# Shaping a nanobody against a DNA polymerase III delta subunit domain

The target is a Lachnospiraceae protein containing a DNA polymerase III delta subunit C-terminal domain, and the sequence here may be just one domain of it.

Target sequence: MNRISSYKLEISDYLDIMVVWFRDVLLYKATRDVDVVVFKEELDSIREQARKSSYEGIQLIITSFDRAKERLKANVNFELVMELLFLTIQEN

Starting nanobody (VHH): QVQLVESGGGSVQAGGSLRLSCAASGSISGILGMGWYRQAPGKQRELVAAIYVFGVLKYADFVKGRFTISRDNAKNTVYLQMNSLKPEDTAVYYCKAININEGNGDPLDDYWGQGTQVTVSS

This is the structural model for those sequences.
């Protein structure tokens, strides 16, 4: 019980960090302004992702992180949640 | 297409306050950010403040806490509360919206209001 709860908290923290990264991608794509980006040391990667992905694709990825977090809180199968999330990221 | 209507400009004495409003209408679901720029005669248009998706804010250095940008999502309206106004704040203030282009785009289409005059006298 306690181990499962700790595991979920760690994954939720990683998902939160990844959401901020993709928010940076969307904001950089929209503004070209490094000052609105949180992960300034990741700018080269953020710029490359912003070039590769459409606005709609980035928004779908961000939405999918929120959905994944909700499903994990509702005790949906962990492997299924993560597989659907990573597929969405890969496809966009 | 996005239409922007500014209001709230006018004349005020130094130290006074004004509140600018910019209401957005039309194809607004794709707006990623809205903000205010200003242009004094003979100068380039410059950013004053912007509010982007995810609650991200940006202020120009010259604002120094005197101005506050905010958004009312129900009204699709962005406000600029301008306090401690100085004569150097005299300019035409323009509302700007950044909207998604269809397809994967280079520079986004920017939508601009017609501008509202702010005049600050000594």
């Amino acid at each position: 019980m306690n181990r499962i709860s700790s595991y979920k908290l760690e994954i939720s923290d990683y998902l939160d960090i990844m959401v901020v990264w993709f928010r940076d991608v969307l904001l950089y794509k929209a503004t070209r302004d490094v000052d609105v980006v949180v992960f300034k040391e990741e700018l080269d990667s953020i710029r490359e992702q912003a070039r590769k992905s459409s606005y709609e694709g980035i928004q779908l990825i961000i939405t999918s992180f929120d959905r994944a977090k909700e499903r994990l809180k509702a005790n949906v199968n962990f492997e299924l949640v993560m597989e659907l999330l990573f597929l969405t990221i890969q496809e966009n | 297409q996005v239409q922007l209507v500014e209001s709230g400009g006018g004349s005020v004495q130094a130290g006074g306050s004004l509140r600018l409003s910019c209401a957005a209408s039309g194809s607004i679901s794709g707006i990623l950010g809205m903000g205010w720029y200003r242009q004094a005669p003979g100068k380039q248009r410059e950013l004053v403040a912007a509010i982007y998706v995810f609650g991200v804010l940006k202020y120009a250095d010259f604002v120094k806490g005197r101005f506050t940008i905010s958004r009312d999502n129900a009204k699709n309206t962005v406000y600029l509360q301008m306090n401690s106004l100085k004569p150097e704040d005299t300019a035409v203030y323009y509302c700007k919206a950044i909207n998604i282009n269809e397809g994967n785009g280079d520079p986004l289409d920017d939508y601009w209001g017609q501008g509202t005059q702010v005049t600050v006298s000594s």

The site on the target is mostly helical. It combines nonpolar and aromatic residues (Leu26, Leu27, Ala30, Val36, Tyr55, Ile62) with charged and polar ones, including Arg23, Lys29, Asp33, Asp35 and Gln59.

All structures and outcomes here are computed predictions, not measurements. Every mutation is in the binder, and numbering runs sequentially along each chain rather than by an antibody scheme. The starting nanobody is the first lead.

## Step 1: Phe54 to Val

What happens when this CDR2 ring becomes a small, branched side chain?

Result: A large predicted loss. Phe54 rests against target Arg23, Leu26 and Leu27, whereas the valine variant cannot be placed reliably. Valine probably covers too little of this patch.

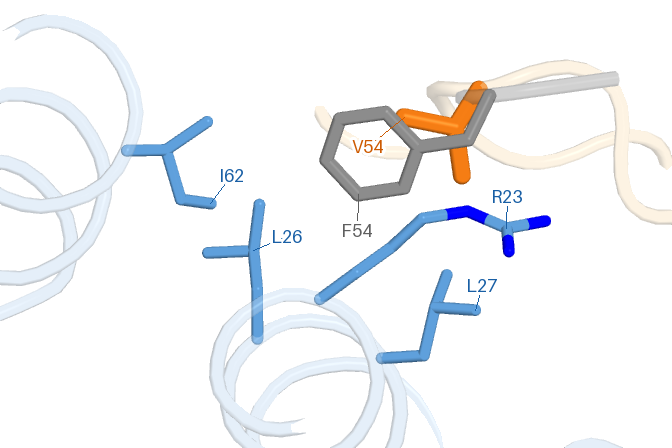
Phe54 to Val, with the old side chain gray, the new one orange, and target Arg23, Leu26, Leu27 and Ile62 blue. Only one of the repeated predictions is pictured each time, with dashes for its possible hydrogen bonds; only those that persist from model to model count as bonds in the text.

## Step 2: Val53 to Tyr and Leu108 to Ile

How does a new ring in CDR2 fare alongside altered branching in CDR3?

Result: The pair scores far below the current lead. Val53 only grazes target Leu26 and Leu27, while Leu108 lies against target Ala30 and Tyr55. The variant has no dependable pose, and neither mutation can be blamed alone.

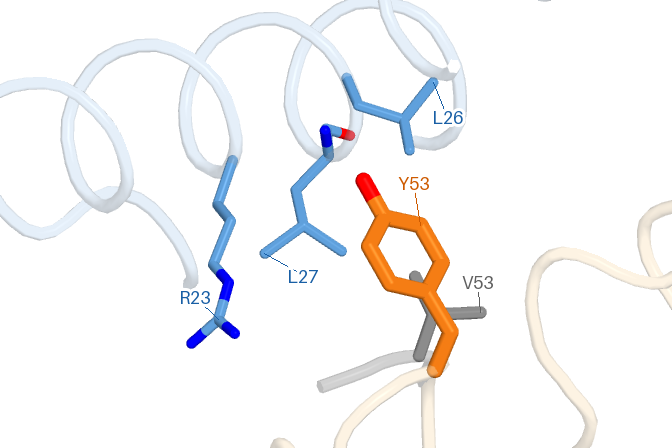
Val53 to Tyr, overlaid on the earlier pose beside target Arg23, Leu26 and Leu27.

## Step 3: Ile100 to Val

Does trimming one carbon from this CDR3 residue matter?

Result: Predicted affinity is higher, and Val100 joins the current lead. Both side chains sit against target Tyr55, so the contacts do not explain the gain.

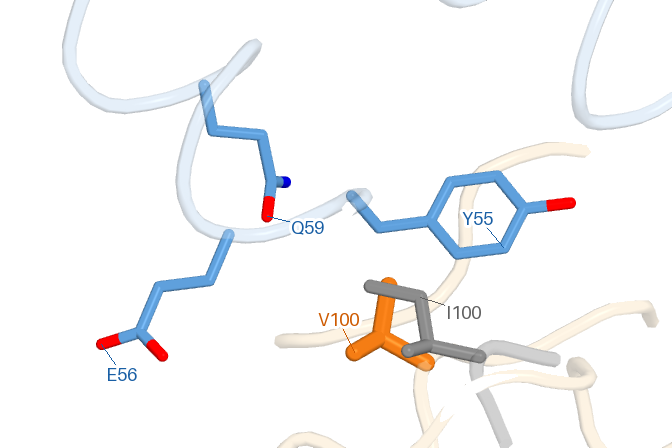
Ile100 to Val near target Tyr55, Glu56 and Gln59.

## Step 4: Asn104 to Arg and Asp106 to Leu

What if CDR3 takes on a positive charge and sheds a negative one?

Result: This is computed to be strongly unfavorable. Asp106 forms a salt bridge with target Lys29 and touches Ser54 and Tyr55, while leucine merely brushes Tyr55. Position 104 makes no lasting contact either way, but the two effects cannot be separated.

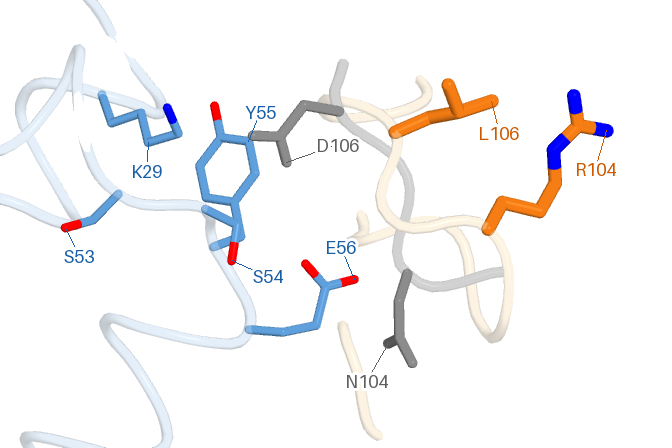
Asn104 to Arg and Asp106 to Leu, with target Lys29, Ser54 and Tyr55.

## Step 5: Tyr52 to Leu

What does an aliphatic side chain do in place of this CDR2 ring?

Result: Predicted affinity is far lower. Tyr52 spans target Leu27, Thr31 and Val36, and with leucine no reliable pose emerges. Hydrophobicity alone seems a poor substitute for the ring's reach and flat shape.

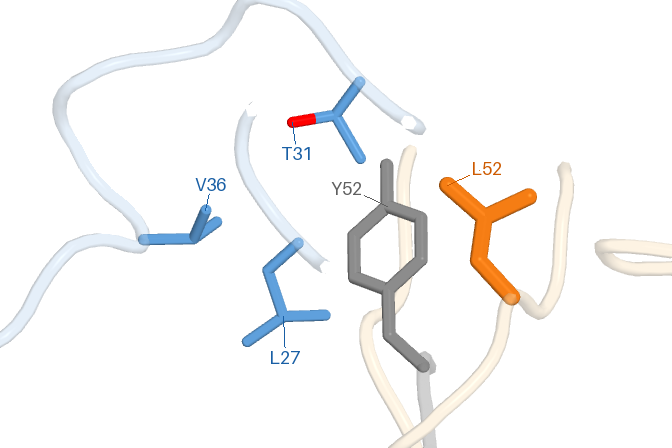
Tyr52 to Leu beside target Leu27, Thr31 and Val36.

## Step 6: Gly30 to Asn and Phe54 to Trp

What comes of adding an amide in CDR1 and enlarging a CDR2 ring?

Result: A predicted gain, and both mutations carry forward. Trp54 keeps the contacts with target Arg23, Leu26 and Leu27 and also reaches Ile62, plausibly burying more nonpolar surface. Asn30 lightly touches target Gln59, where glycine had no steady contact. This step alone cannot divide the credit.

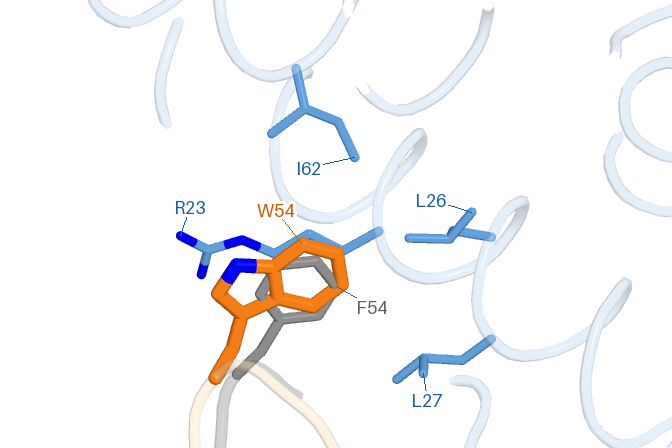
Phe54 to Trp among target Arg23, Leu26, Leu27 and Ile62.

## Step 7: Asp106 to Asn

What if this CDR3 residue keeps its shape but becomes neutral?

Result: The variant scores level with the current lead, and Asp106 stays. The salt bridge to target Lys29 and the contact with Tyr55 both vanish, suggesting they add little here. Salt bridges often barely repay the cost of taking charges out of water.

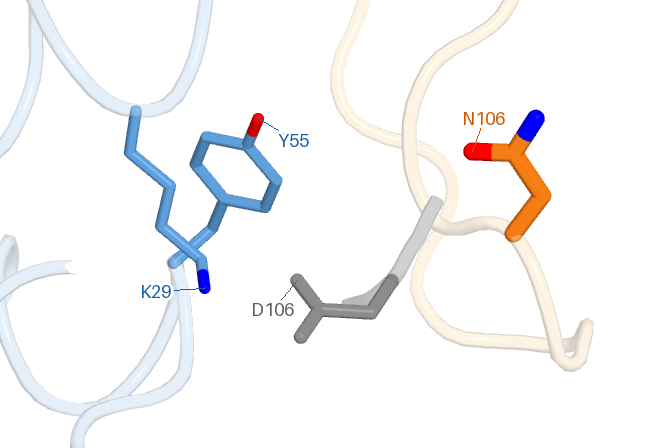
Asp106 to Asn with target Lys29 and Tyr55.

## Step 8: Trp54 to Phe

With Asn30 in place, how does the original ring perform?

Result: It is far inferior by the score. Phenylalanine still meets target Arg23, Leu26 and Leu27 but misses Ile62. This isolates the value of tryptophan in this design, probably its longer reach.

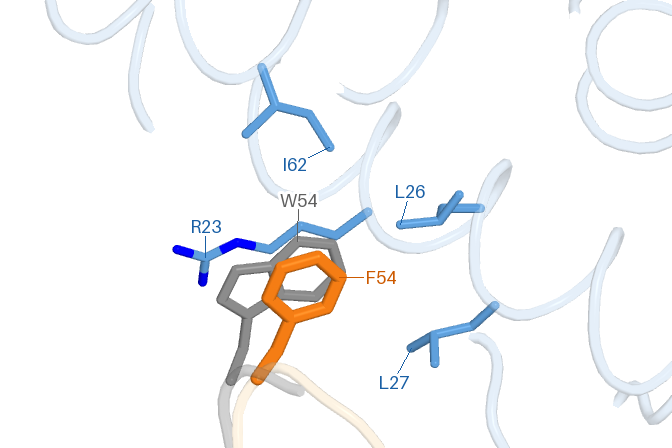
Trp54 to Phe among target Arg23, Leu26, Leu27 and Ile62.

## Step 9: Asn30 to Ala

What follows from removing this CDR1 amide?

Result: Predicted affinity is about unchanged, and Asn30 remains. Alanine gives up the faint touch on target Gln59 at no evident cost, which also points to Trp54 as the likely source of the gain in step 6.

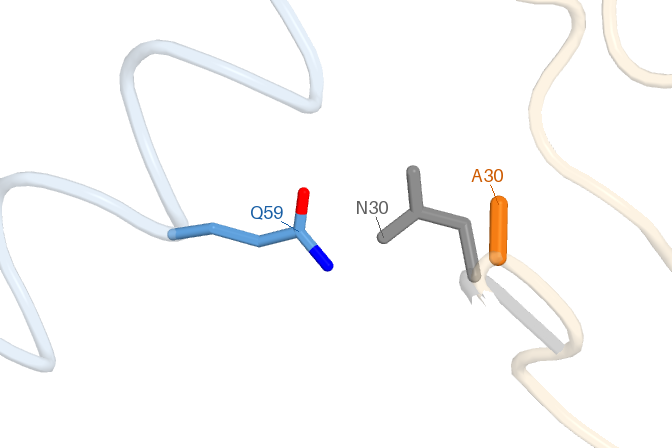
Asn30 to Ala near target Gln59.

## Step 10: Ile98 to Phe

How does the interface respond to a ring at this CDR3 position?

Result: The mutation brings a large predicted loss. Ile98 skims target Ala30, whereas phenylalanine presses on Thr31 and the binder shifts. Binder Asp106 parts from target Lys29 and Tyr55, and binder Leu108 also leaves Tyr55. The ring appears too bulky for the original arrangement.

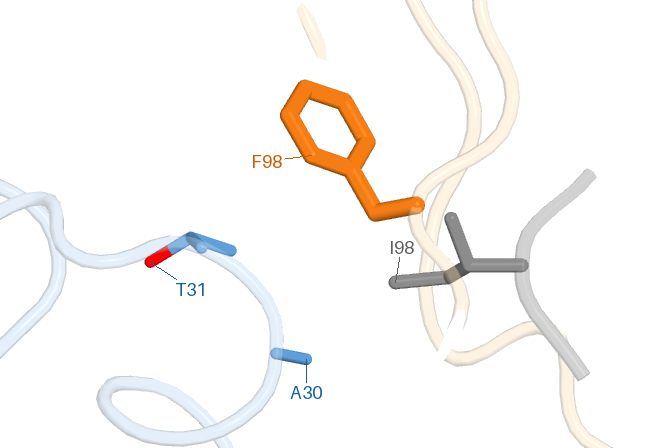
Ile98 to Phe beside target Ala30 and Thr31.

## Step 11: Leu108 to Phe

What about a ring farther along CDR3?

Result: It scores below the current lead. Phenylalanine retains target Ala30 and Tyr55 and adds Lys29, while binder Lys58 picks up target Val36. However, binder Asp106 loses Lys29 and Tyr55. Since step 7 tolerates that loss, crowding by the ring may be the better explanation.

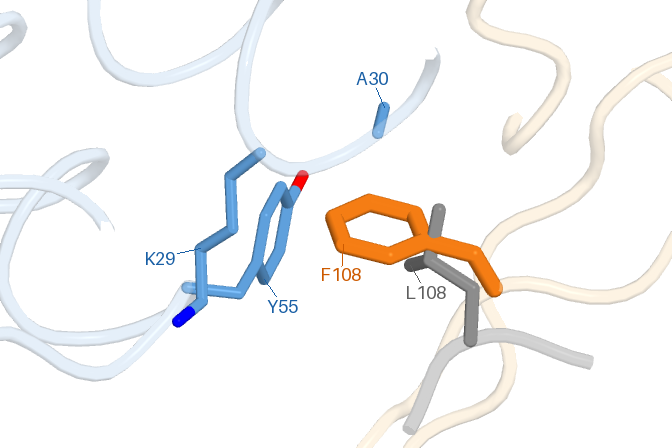
Leu108 to Phe with target Lys29, Ala30 and Tyr55.

## Step 12: Tyr52 to Asn

How does a short polar residue compare with this CDR2 tyrosine?

Result: It is computed to be highly unfavorable. Tyrosine's packing across target Leu27, Thr31 and Val36 gives way to an uncertain pose. Together with step 5, this suggests the surface needs a broad ring.

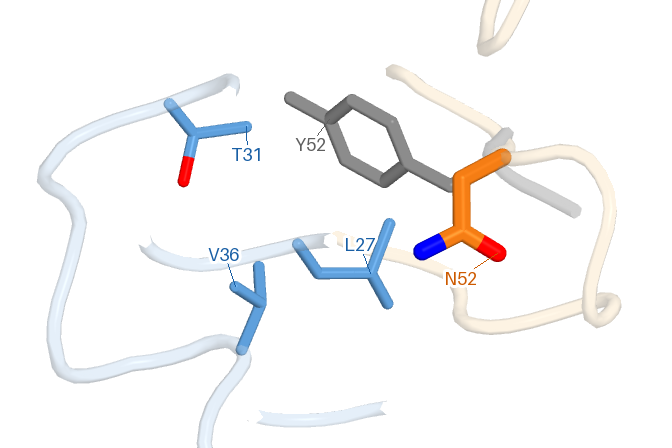
Tyr52 to Asn, overlaid on the earlier pose beside target Leu27, Thr31 and Val36.

## Step 13: Trp54 to Phe and Val100 to Ile

What happens when both positions return to their starting residues?

Result: Predicted affinity is lower. Position 54 again loses target Ile62, while position 100 stays against Tyr55. The drop is smaller than in step 8, although valine is favored in step 3. The contacts do not show why these effects fail to add up.

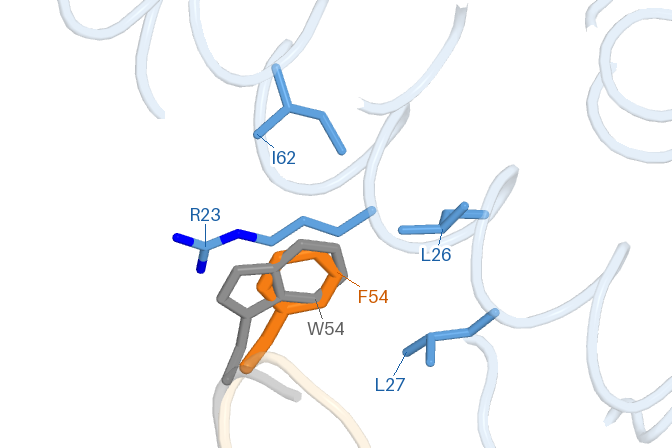
Trp54 to Phe beside target Arg23, Leu26, Leu27 and Ile62.

## Step 14: Gly105 to Thr

What does a branched side chain do at this flexible CDR3 position?

Result: The change is computed to be neutral, and Gly105 is kept. Neither residue engages the target steadily in this design.

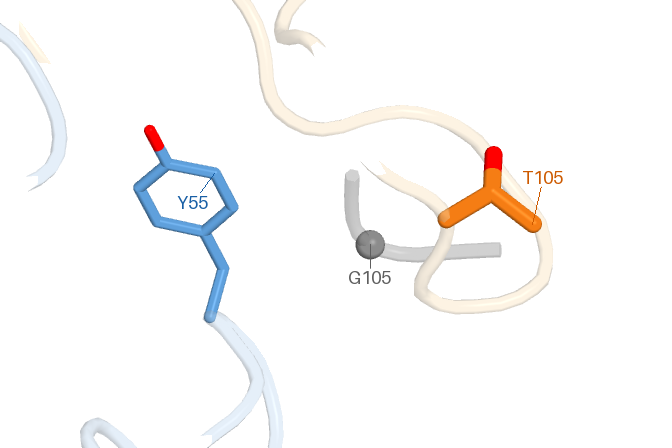
Gly105 to Thr with target Tyr55.

## Step 15: Pro107 to Ala

What if alanine replaces the rigid proline in CDR3?

Result: The variant is superior by the score and becomes the current lead. Proline has no steady contact, and alanine only grazes target Tyr55. Elsewhere, binder Gly105 gains backbone-to-backbone hydrogen bonds with target Tyr55 and Glu56, and binder Asn30 gains a hydrogen bond to target Gln59, though binder Asp106 leaves Tyr55. Removing proline's constraint may let the loop settle against the target's backbone.

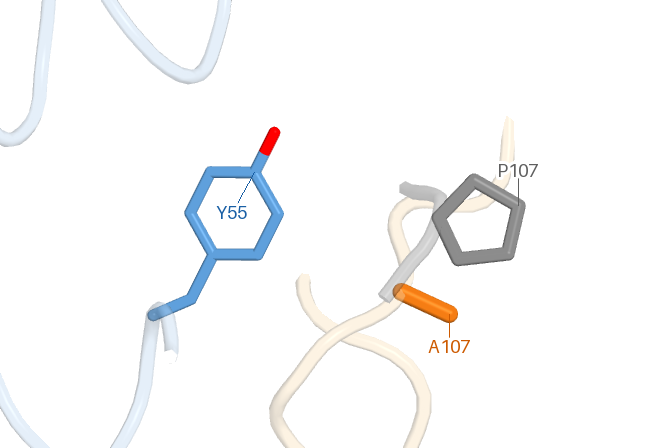
Pro107 to Ala near target Tyr55.

## Step 16: Trp54 to Phe

How does the smaller CDR2 ring fare with Ala107 present?

Result: It scores about the same as the current lead, which keeps Trp54. Phenylalanine now reaches target Ile62 as well as Arg23, Leu26 and Leu27. Covering the whole patch may matter more than which ring does it.

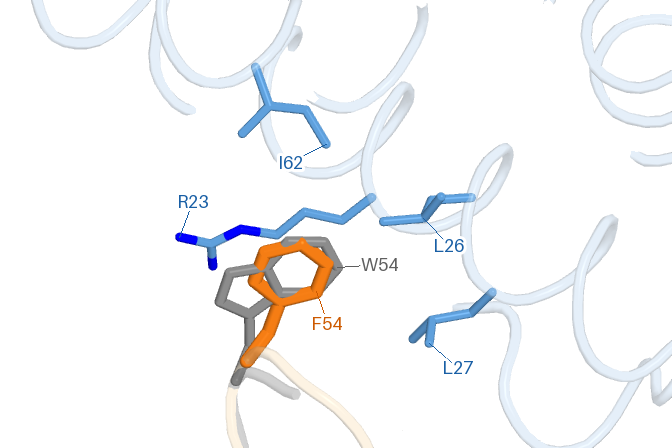
Trp54 to Phe with target Arg23, Leu26, Leu27 and Ile62.

## The final design

The best design comes from step 15 and scores far above the start. It carries Gly30 to Asn, Phe54 to Trp, Ile100 to Val and Pro107 to Ala.

Final sequence: QVQLVESGGGSVQAGGSLRLSCAASGSISNILGMGWYRQAPGKQRELVAAIYVWGVLKYADFVKGRFTISRDNAKNTVYLQMNSLKPEDTAVYYCKAINVNEGNGDALDDYWGQGTQVTVSS

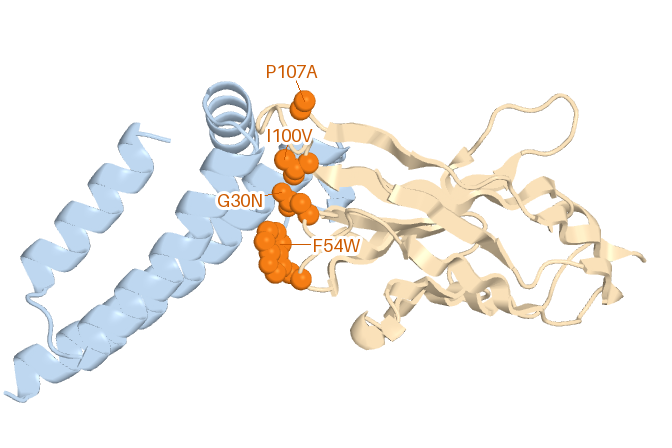
The final complex, with the target pale blue, the binder pale orange and the side chains that differ from the start as orange spheres.

## What this target wants

The predictions favor two aromatic anchors in CDR2: Tyr52 over target Leu27, Thr31 and Val36, and a ring at 54 covering target Arg23, Leu26, Leu27 and Ile62. Tryptophan does the latter most consistently. Binder Leu32 and Val56 add nonpolar packing, and Lys58 pairs with target Asp33 and Asp35, though these three are untested.

Around target Tyr55, the predictions favor Val100, Leu108 and alanine over proline at 107, with the CDR3 backbone forming hydrogen bonds. The charge at binder position 106 and the amide at 30 appear dispensable, at least while Pro107 is present.

The changes to avoid are smaller, nonaromatic residues at 52 or 54 and phenylalanine at 98 or 108. The predictions also disfavor Tyr53 with Ile108 and Arg104 with Leu106, each tested only as a pair.